Side-chain swaps in a nanobody against an Actinomadura CBS domain-containing protein

The target is a CBS domain-containing protein from Actinomadura, or possibly one domain of it. The site considered here combines strands and helices with loops rich in glycine and alanine.

Target sequence: MAGSGFLVGPDGVRVEPVELQPVDVAYARRRHRDAKPGDVFFLVTRHGRLLGYCRDIEEVAELVDLRLLHGPDDAAESGGAAG

Starting nanobody (VHH) sequence: QLQLQESGPGLVKPSETLSLTCTVSGGSVSSGYYFWGWIRQPPGKGLEWIGDIYNGVSTYYNPSLENRVTISVDTSKNQFSLKLSSVTAADTAVYYCARSKITPERFYYIDVRGQGTLVTVSS

Backbone model:
Amino acid sequence: MAGSGFLVGPDGVRVEPVELQPVDVAYARRRHRDAKPGDVFFLVTRHGRLLGYCRDIEEVAELVDLRLLHGPDDAAESGGAAG
Amino acid sequence: QLQLQESGPGLVKPSETLSLTCTVSGGSVSSGYYFWGWIRQPPGKGLEWIGDIYNGVSTYYNPSLENRVTISVDTSKNQFSLKLSSVTAADTAVYYCARSKITPERFYYIDVRGQGTLVTVSS
Repeated sequence: MAGSGFLVGPDGVRVEPVELQPVDVAYARRRHRDAKPGDVFFLVTRHGRLLGYCRDIEEVAELVDLRLLHGPDDAAESGGAAG
Repeated sequence: QLQLQESGPGLVKPSETLSLTCTVSGGSVSSGYYFWGWIRQPPGKGLEWIGDIYNGVSTYYNPSLENRVTISVDTSKNQFSLKLSSVTAADTAVYYCARSKITPERFYYIDVRGQGTLVTVSS
């Protein structure tokens, strides 16, 4: 899982670091009351729908099965190289 | 503090399987939320990621190698291993084992790396 800026999984799952914009902050504050614009979180989505804003990989593990995630260098779930 | 040490044969014949072991000391290979993996550097070339194992069961492999690579963990020996089958001269490289993390700020990065071991594929 190297060289990629985000993770993908089956069923359209995507995990990517995002710098919080003001519109994100309200969602992030549902779990992390101290979240503020400019903080960096993992954004977890499935088919483009929000699953959650996660401060670390442990929180991501609560939402998705980490065993099924891979870098986007794996272009067809089993392709692509990370660097 | 955690240290990693590669071991295994330095010379492998073409078509055979390259087999390396990484011994973890000063910590546990079973620690959660770390990736345990392998990278290599062929002579005169850049570093190439081979693969990682996460949580003892989830494997992630470089797609260009994935049909030849197996990474596994032996928790009783506090070790993890690389097997690369059907080697050719192109697999000659310095092989490093590594522990890696993922955070939103830095994403994936190597936290601890071994010293490296040269493996030569030669008739």

Residues are numbered sequentially along each chain, without an antibody numbering scheme. Every structure and every effect on binding described here comes from computation, not experiment. Each mutant carries one or more swaps in the binder and is compared with the parent, meaning the best design so far. The first parent is the starting nanobody, which has no reliable modelled placement on the target.

1. Tyr108Leu merits a look, as it is predicted to leave binding about where it was. This CDR3 swap trades a phenol ring for a smaller, branched hydrocarbon. Neither version docks convincingly, so there are no contacts to compare, and the parent stays.

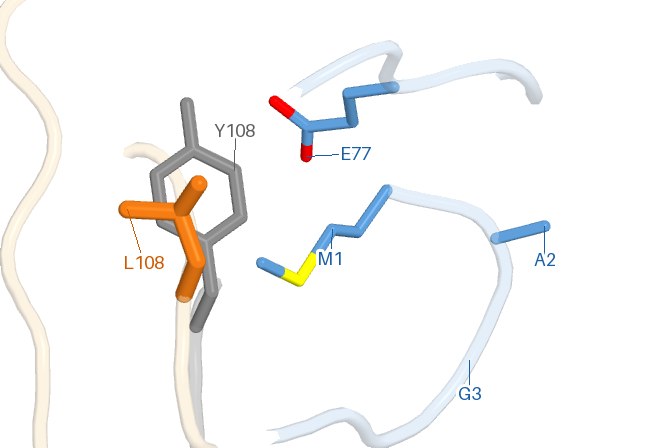
Tyr108Leu near target Met1, Ala2, Gly3 and Glu77, with the old side chain gray, the new one orange and target residues blue. Only one of the repeated predictions is pictured each time, with dashes for its possible hydrogen bonds; the text follows the consensus of the predictions, so the two can differ.

2. For Pro104Phe, the predicted effect is reduced affinity. Proline restricts the backbone, so replacing it with phenylalanine may loosen CDR3 while adding bulk. Without a dependable pose for either design, that remains a guess, and Pro104 is kept.

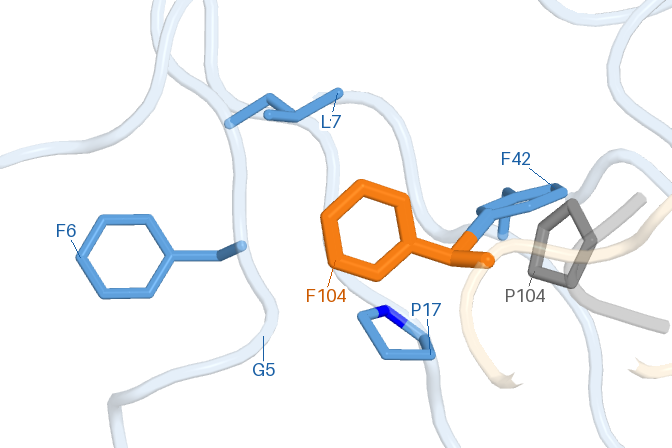
Pro104Phe near target Gly5, Phe6, Leu7, Pro17 and Phe42, with the old binder laid onto the new pose.

3. On Phe107Leu, the computed verdict is an impaired binder. This CDR3 position stays hydrophobic but loses its flat aromatic face. Ring surface may matter here, although the placement is too uncertain to say what it would touch. The swap is dropped.

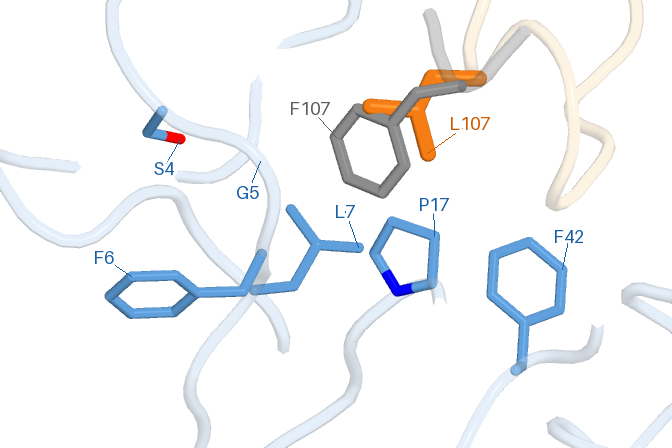
Phe107Leu beside target Ser4, Gly5, Phe6, Leu7, Pro17 and Phe42.

4. Following Tyr54Trp + Pro104Trp + Tyr108Val, the nanobody is expected to bind less tightly. Large indole rings enter CDR2 and CDR3, while position 108 shrinks. No trustworthy complex emerges, and the loss cannot be assigned to any one swap. None is retained.

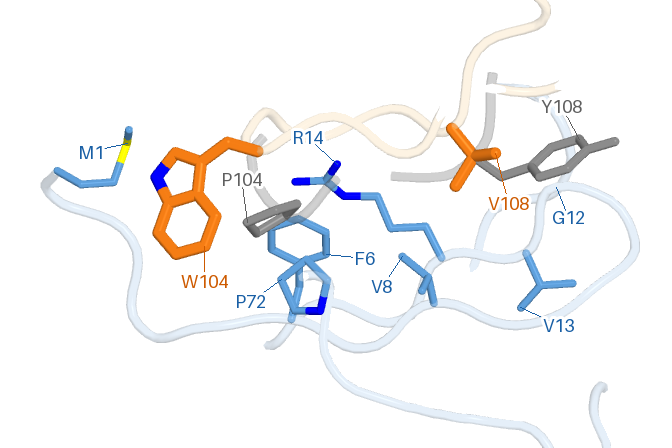
Pro104Trp + Tyr108Val with target residues including Phe6, Val8, Val13 and Arg14, the old binder laid onto the new pose.

5. If Thr103Trp is tested, it is predicted to come out behind the parent. A small polar side chain in CDR3 becomes the largest aromatic one. Crowding is conceivable, but there are no reliable contacts to support that reading. Thr103 remains.

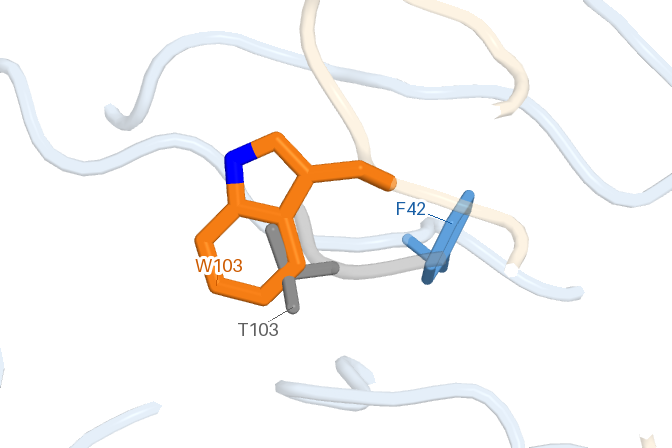
Thr103Trp beside target Phe42.

6. Tyr60Asn + Phe107Leu + Tyr108Arg is worth examining, because it is predicted to impair binding. Aromatic rings disappear from CDR2 and CDR3, a positive charge arrives, and the pose stays unresolved. Phe107Leu is unfavorable alone and may contribute here too. The parent is unchanged.

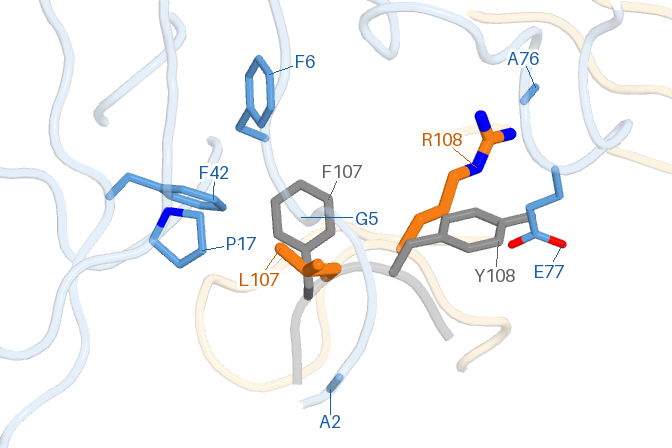
Phe107Leu + Tyr108Arg with target residues including Gly5, Phe6, Pro17, Phe42 and Glu77.

7. Phe35Ser is modelled as affinity-reducing. A large nonpolar ring in CDR1 gives way to a small side chain with a hydroxyl. The ring might support the neighboring binder loops, but with neither design firmly placed, contacts cannot explain the result. Phe35 stays.

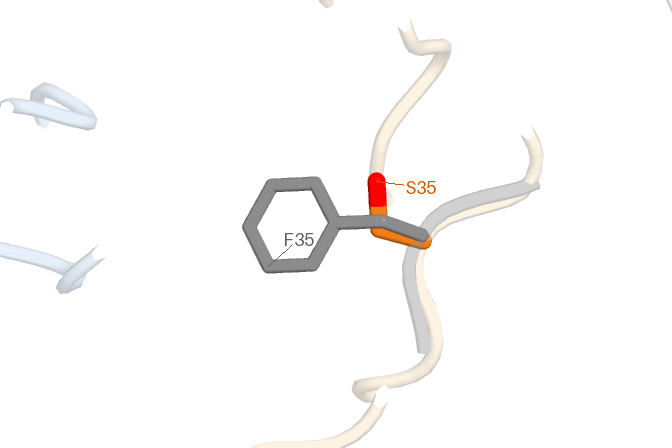
Phe35Ser with the old binder laid onto the new pose and no target residue close enough to draw.

8. For the Tyr108Arg mutant, the verdict is a weaker predicted binder. Its position on the target is again uncertain. Since leucine is tolerated at this CDR3 position, arginine's charge or length seems a likelier problem than the missing ring. The swap is set aside.

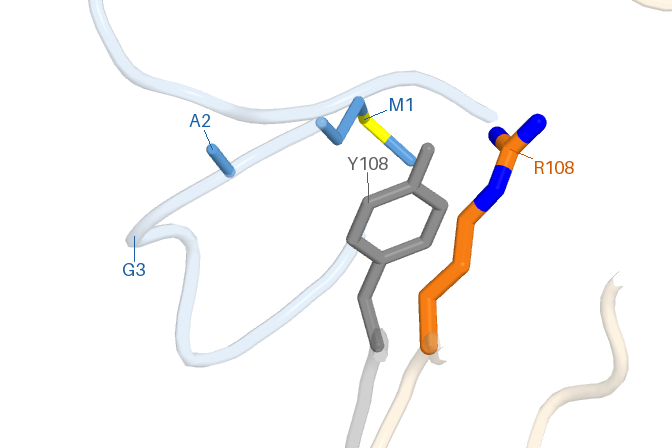
Tyr108Arg near target Met1, Ala2 and Gly3.

9. Following Tyr60Asn + Phe107Trp + Tyr108Leu, the nanobody is expected to bind more tightly. A credible pose now appears, with Trp107 of CDR3 lying against target Gly5, Phe6, Leu7, Pro17 and Phe42. A broad indole suits this nonpolar patch, where glycine allows a close approach to the backbone. Binder Asn60 and Leu108 make no consistent target contact, so Trp107 is a plausible contributor, though no mutant isolates it. All three swaps pass into the new parent.

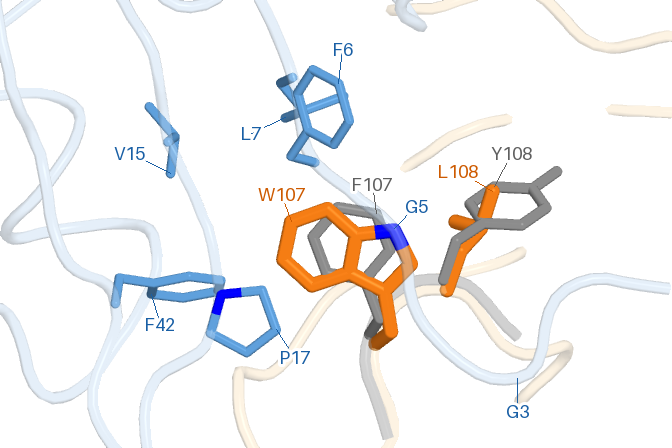
Phe107Trp + Tyr108Leu with target Gly3, Gly5, Phe6, Leu7, Val15, Pro17 and Phe42.

10. Put to the test, Thr103Leu is predicted to fall far behind the parent. Thr103 only grazes target Phe42, yet with leucine the defined pose is lost. So slight a contact does not explain so large a drop. Because tryptophan also does poorly here, threonine's small size or hydroxyl may help shape CDR3, and it is kept.

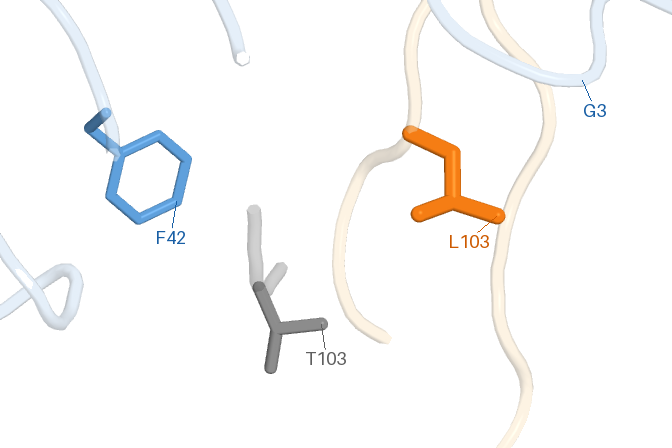
Thr103Leu near target Gly3 and Phe42, with the mutant laid onto the parent's pose.

11. Asn60Phe + Glu105Arg + Trp107Phe deserves attention, as it weakens predicted binding. In the parent, Asn60 has no lasting target contact, Glu105 rests against target Val40, and Trp107 covers the patch around target Phe6 and Phe42. The mutant cannot be placed with confidence. A smaller ring at 107 could be responsible, but so could the charge reversal at 105 or the new ring at 60. All three are discarded.

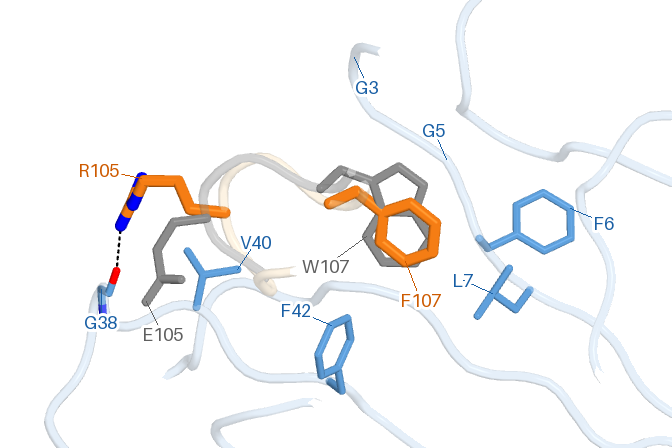
Glu105Arg + Trp107Phe with target residues including Gly5, Phe6, Leu7, Val40 and Phe42.

12. For Tyr33Asn, the computed effect is sharply reduced affinity. Tyr33 in CDR1 lies across the target's helical residues Ile57, Glu58, Ala61 and Leu66. Asparagine is probably too short and polar to cover this mostly hydrophobic surface, and the mutant has no settled pose. Tyr33 is retained.

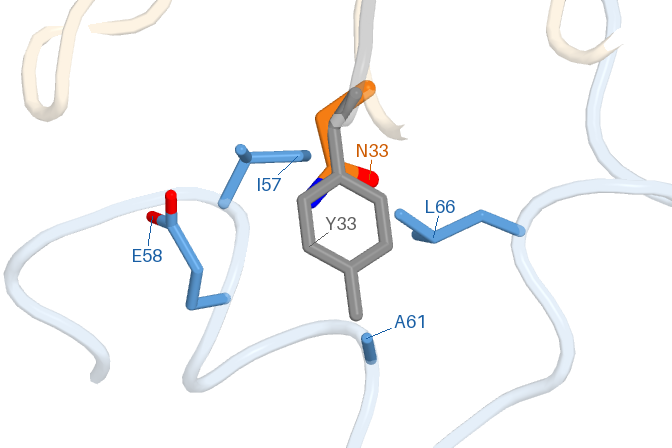
Tyr33Asn beside target Ile57, Glu58, Ala61 and Leu66, with the mutant laid onto the parent's pose.

13. On Thr59Trp, the computed verdict is an improved binder. Threonine at this CDR2 position merely brushes target Glu77, whereas tryptophan reaches target Leu7 and His70. The larger ring probably buries surface that threonine leaves open. A faint contact can therefore mean room to grow, although Thr103 shows that it need not. Trp59 joins the parent.

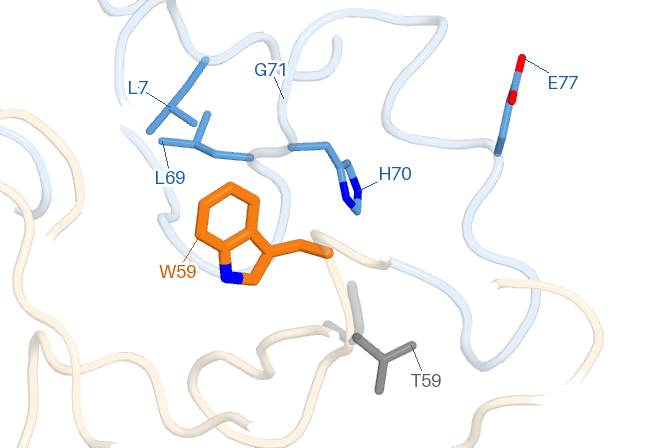
Thr59Trp with target Leu7, Leu69, His70, Gly71 and Glu77.

14. After Asn55Ala, the nanobody is expected to hold the target more tightly. Both residues sit against target Arg67, so no new partner accounts for the gain. Perhaps a methyl group in CDR2 fits the hydrocarbon part of that arginine without the cost of stripping water from an amide. Ala55 is carried forward.

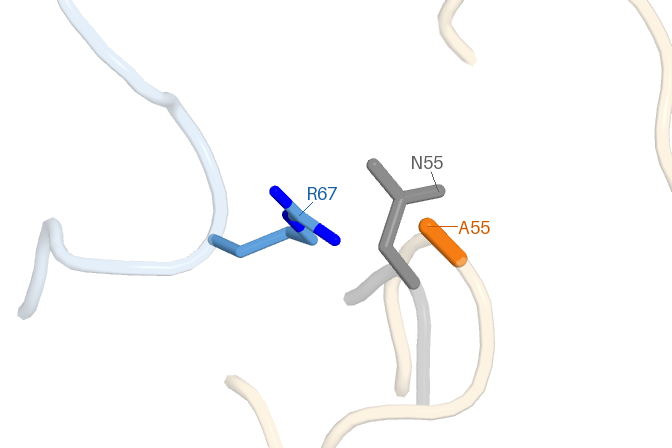
Asn55Ala beside target Arg67.

15. If Tyr33Lys + Ala55Asp + Pro104Trp is tested, it is predicted to finish far behind the parent. The swaps disturb Tyr33 on the target's helical surface, Ala55 against target Arg67, and Pro104 against target Val40, Phe41 and Phe42. No reliable pose survives. Aspartate could in principle pair with the arginine, but burying new charges and replacing a compact proline may cost more. The individual effects cannot be separated, and the parent stands.

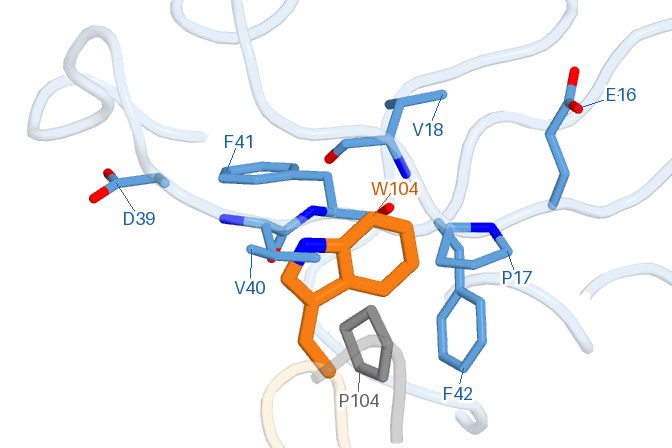
Pro104Trp with target residues including Pro17, Val40, Phe41 and Phe42, the mutant laid onto the parent's pose.

16. Tyr54Phe is worth a look, because it greatly improves predicted binding. Tyr54 in CDR2 contacts target Leu66 and Arg67, while Phe54 lies against target Ile57 and Leu66. Losing the hydroxyl plausibly lets the ring settle among these nonpolar side chains. The pose shifts as well: binder Ala55 gains packing with target Leu66, binder Trp59 with target His70, and binder Ile102 with target Leu7. In exchange, binder Tyr33 leaves target Ala61, and Trp59 loses a hydrogen bond to the backbone of target Leu69. The benefit may thus be spread across the interface. This mutant becomes the parent.

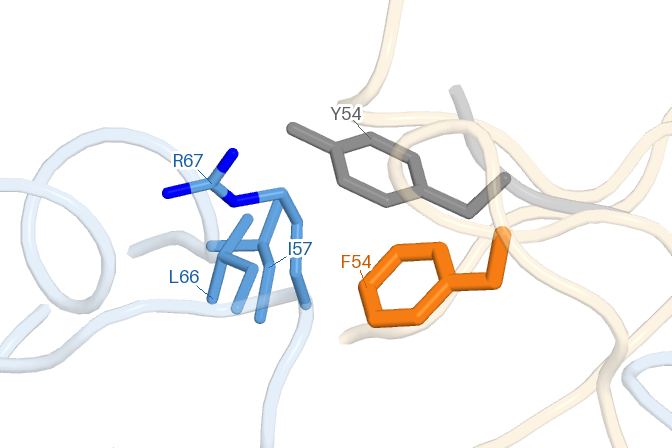
Tyr54Phe with target Ile57, Leu66 and Arg67.

17. Trp59Pro is modelled as affinity-reducing. Tryptophan covers target Leu7, Leu69 and His70, whereas proline keeps no regular contact and may also strain CDR2. The binder shifts, bringing its Phe35, Trp49 and Phe54 against target Ala2, Met1 and Leu69, respectively, while its Trp107 loses packing with target Ser4. The new contacts apparently fail to make up for the missing indole, so Trp59 stays.

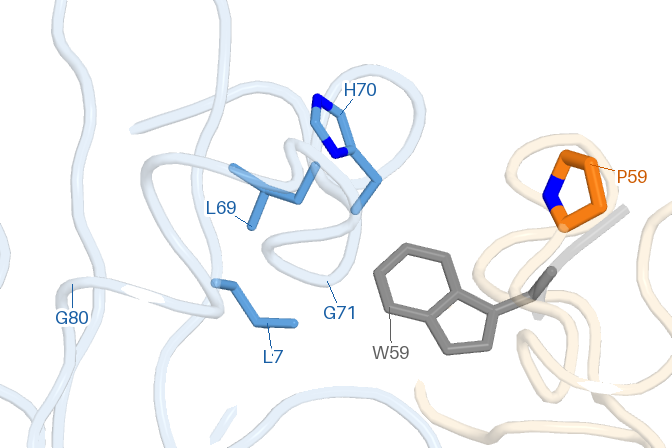
Trp59Pro with target Leu7, Leu69, His70, Gly71 and Gly80.

The best design overall is mutant 16, which carries Tyr54Phe + Asn55Ala + Thr59Trp + Tyr60Asn + Phe107Trp + Tyr108Leu. It has a confidently modelled interface and is predicted to bind far better than the starting nanobody.

Final sequence: QLQLQESGPGLVKPSETLSLTCTVSGGSVSSGYYFWGWIRQPPGKGLEWIGDIFAGVSWNYNPSLENRVTISVDTSKNQFSLKLSSVTAADTAVYYCARSKITPERWLYIDVRGQGTLVTVSS

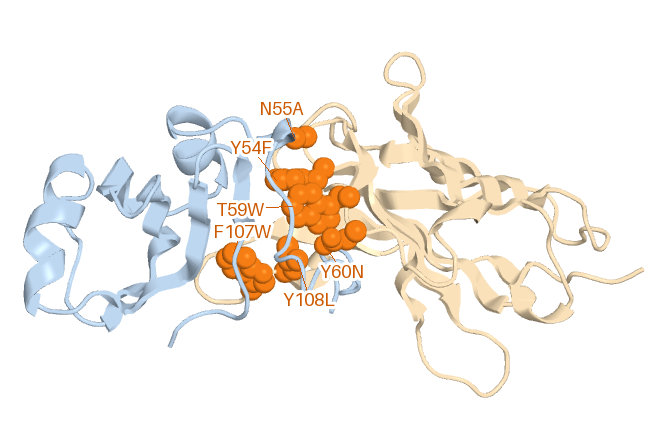
The whole final complex, with the target pale blue, the binder pale orange and side chains that differ from the start as orange spheres.

On the target's strands and N-terminal loop, the predictions favor a CDR3 that combines a broad ring with smaller nonpolar residues. Binder Trp107 covers target Gly3 through Leu7, Pro17 and Phe42, and hydrogen-bonds to the backbone of target Ser4. Binder Pro104 rests on target Val40, Phe41, Phe42 and Arg55 and shares a main-chain hydrogen bond with target Gly3. Binder Ile102 bridges target Leu7, Phe42 and Ile57.

Around the target's helices, the favored binder residues are tyrosine at 33, a ring without a hydroxyl at 54 and a small nonpolar side chain at 55, with Val57 also meeting target Arg67. Binder position 59 does best with a large aromatic that reaches target Leu7, Leu69 and His70. Binder Trp49, Asp52, Leu108 and Ile110 line the target's tail from Gly79 to Ala82, although no mutant establishes what those contacts are worth.

The predictions argue against enlarging binder Thr103, replacing Pro104 with an aromatic, shrinking the rings at 59 and 107, putting small polar residues at 33 or 35, and placing arginine at 108. Overall, they favor close, largely nonpolar packing, with bulk added only where the target has room for it.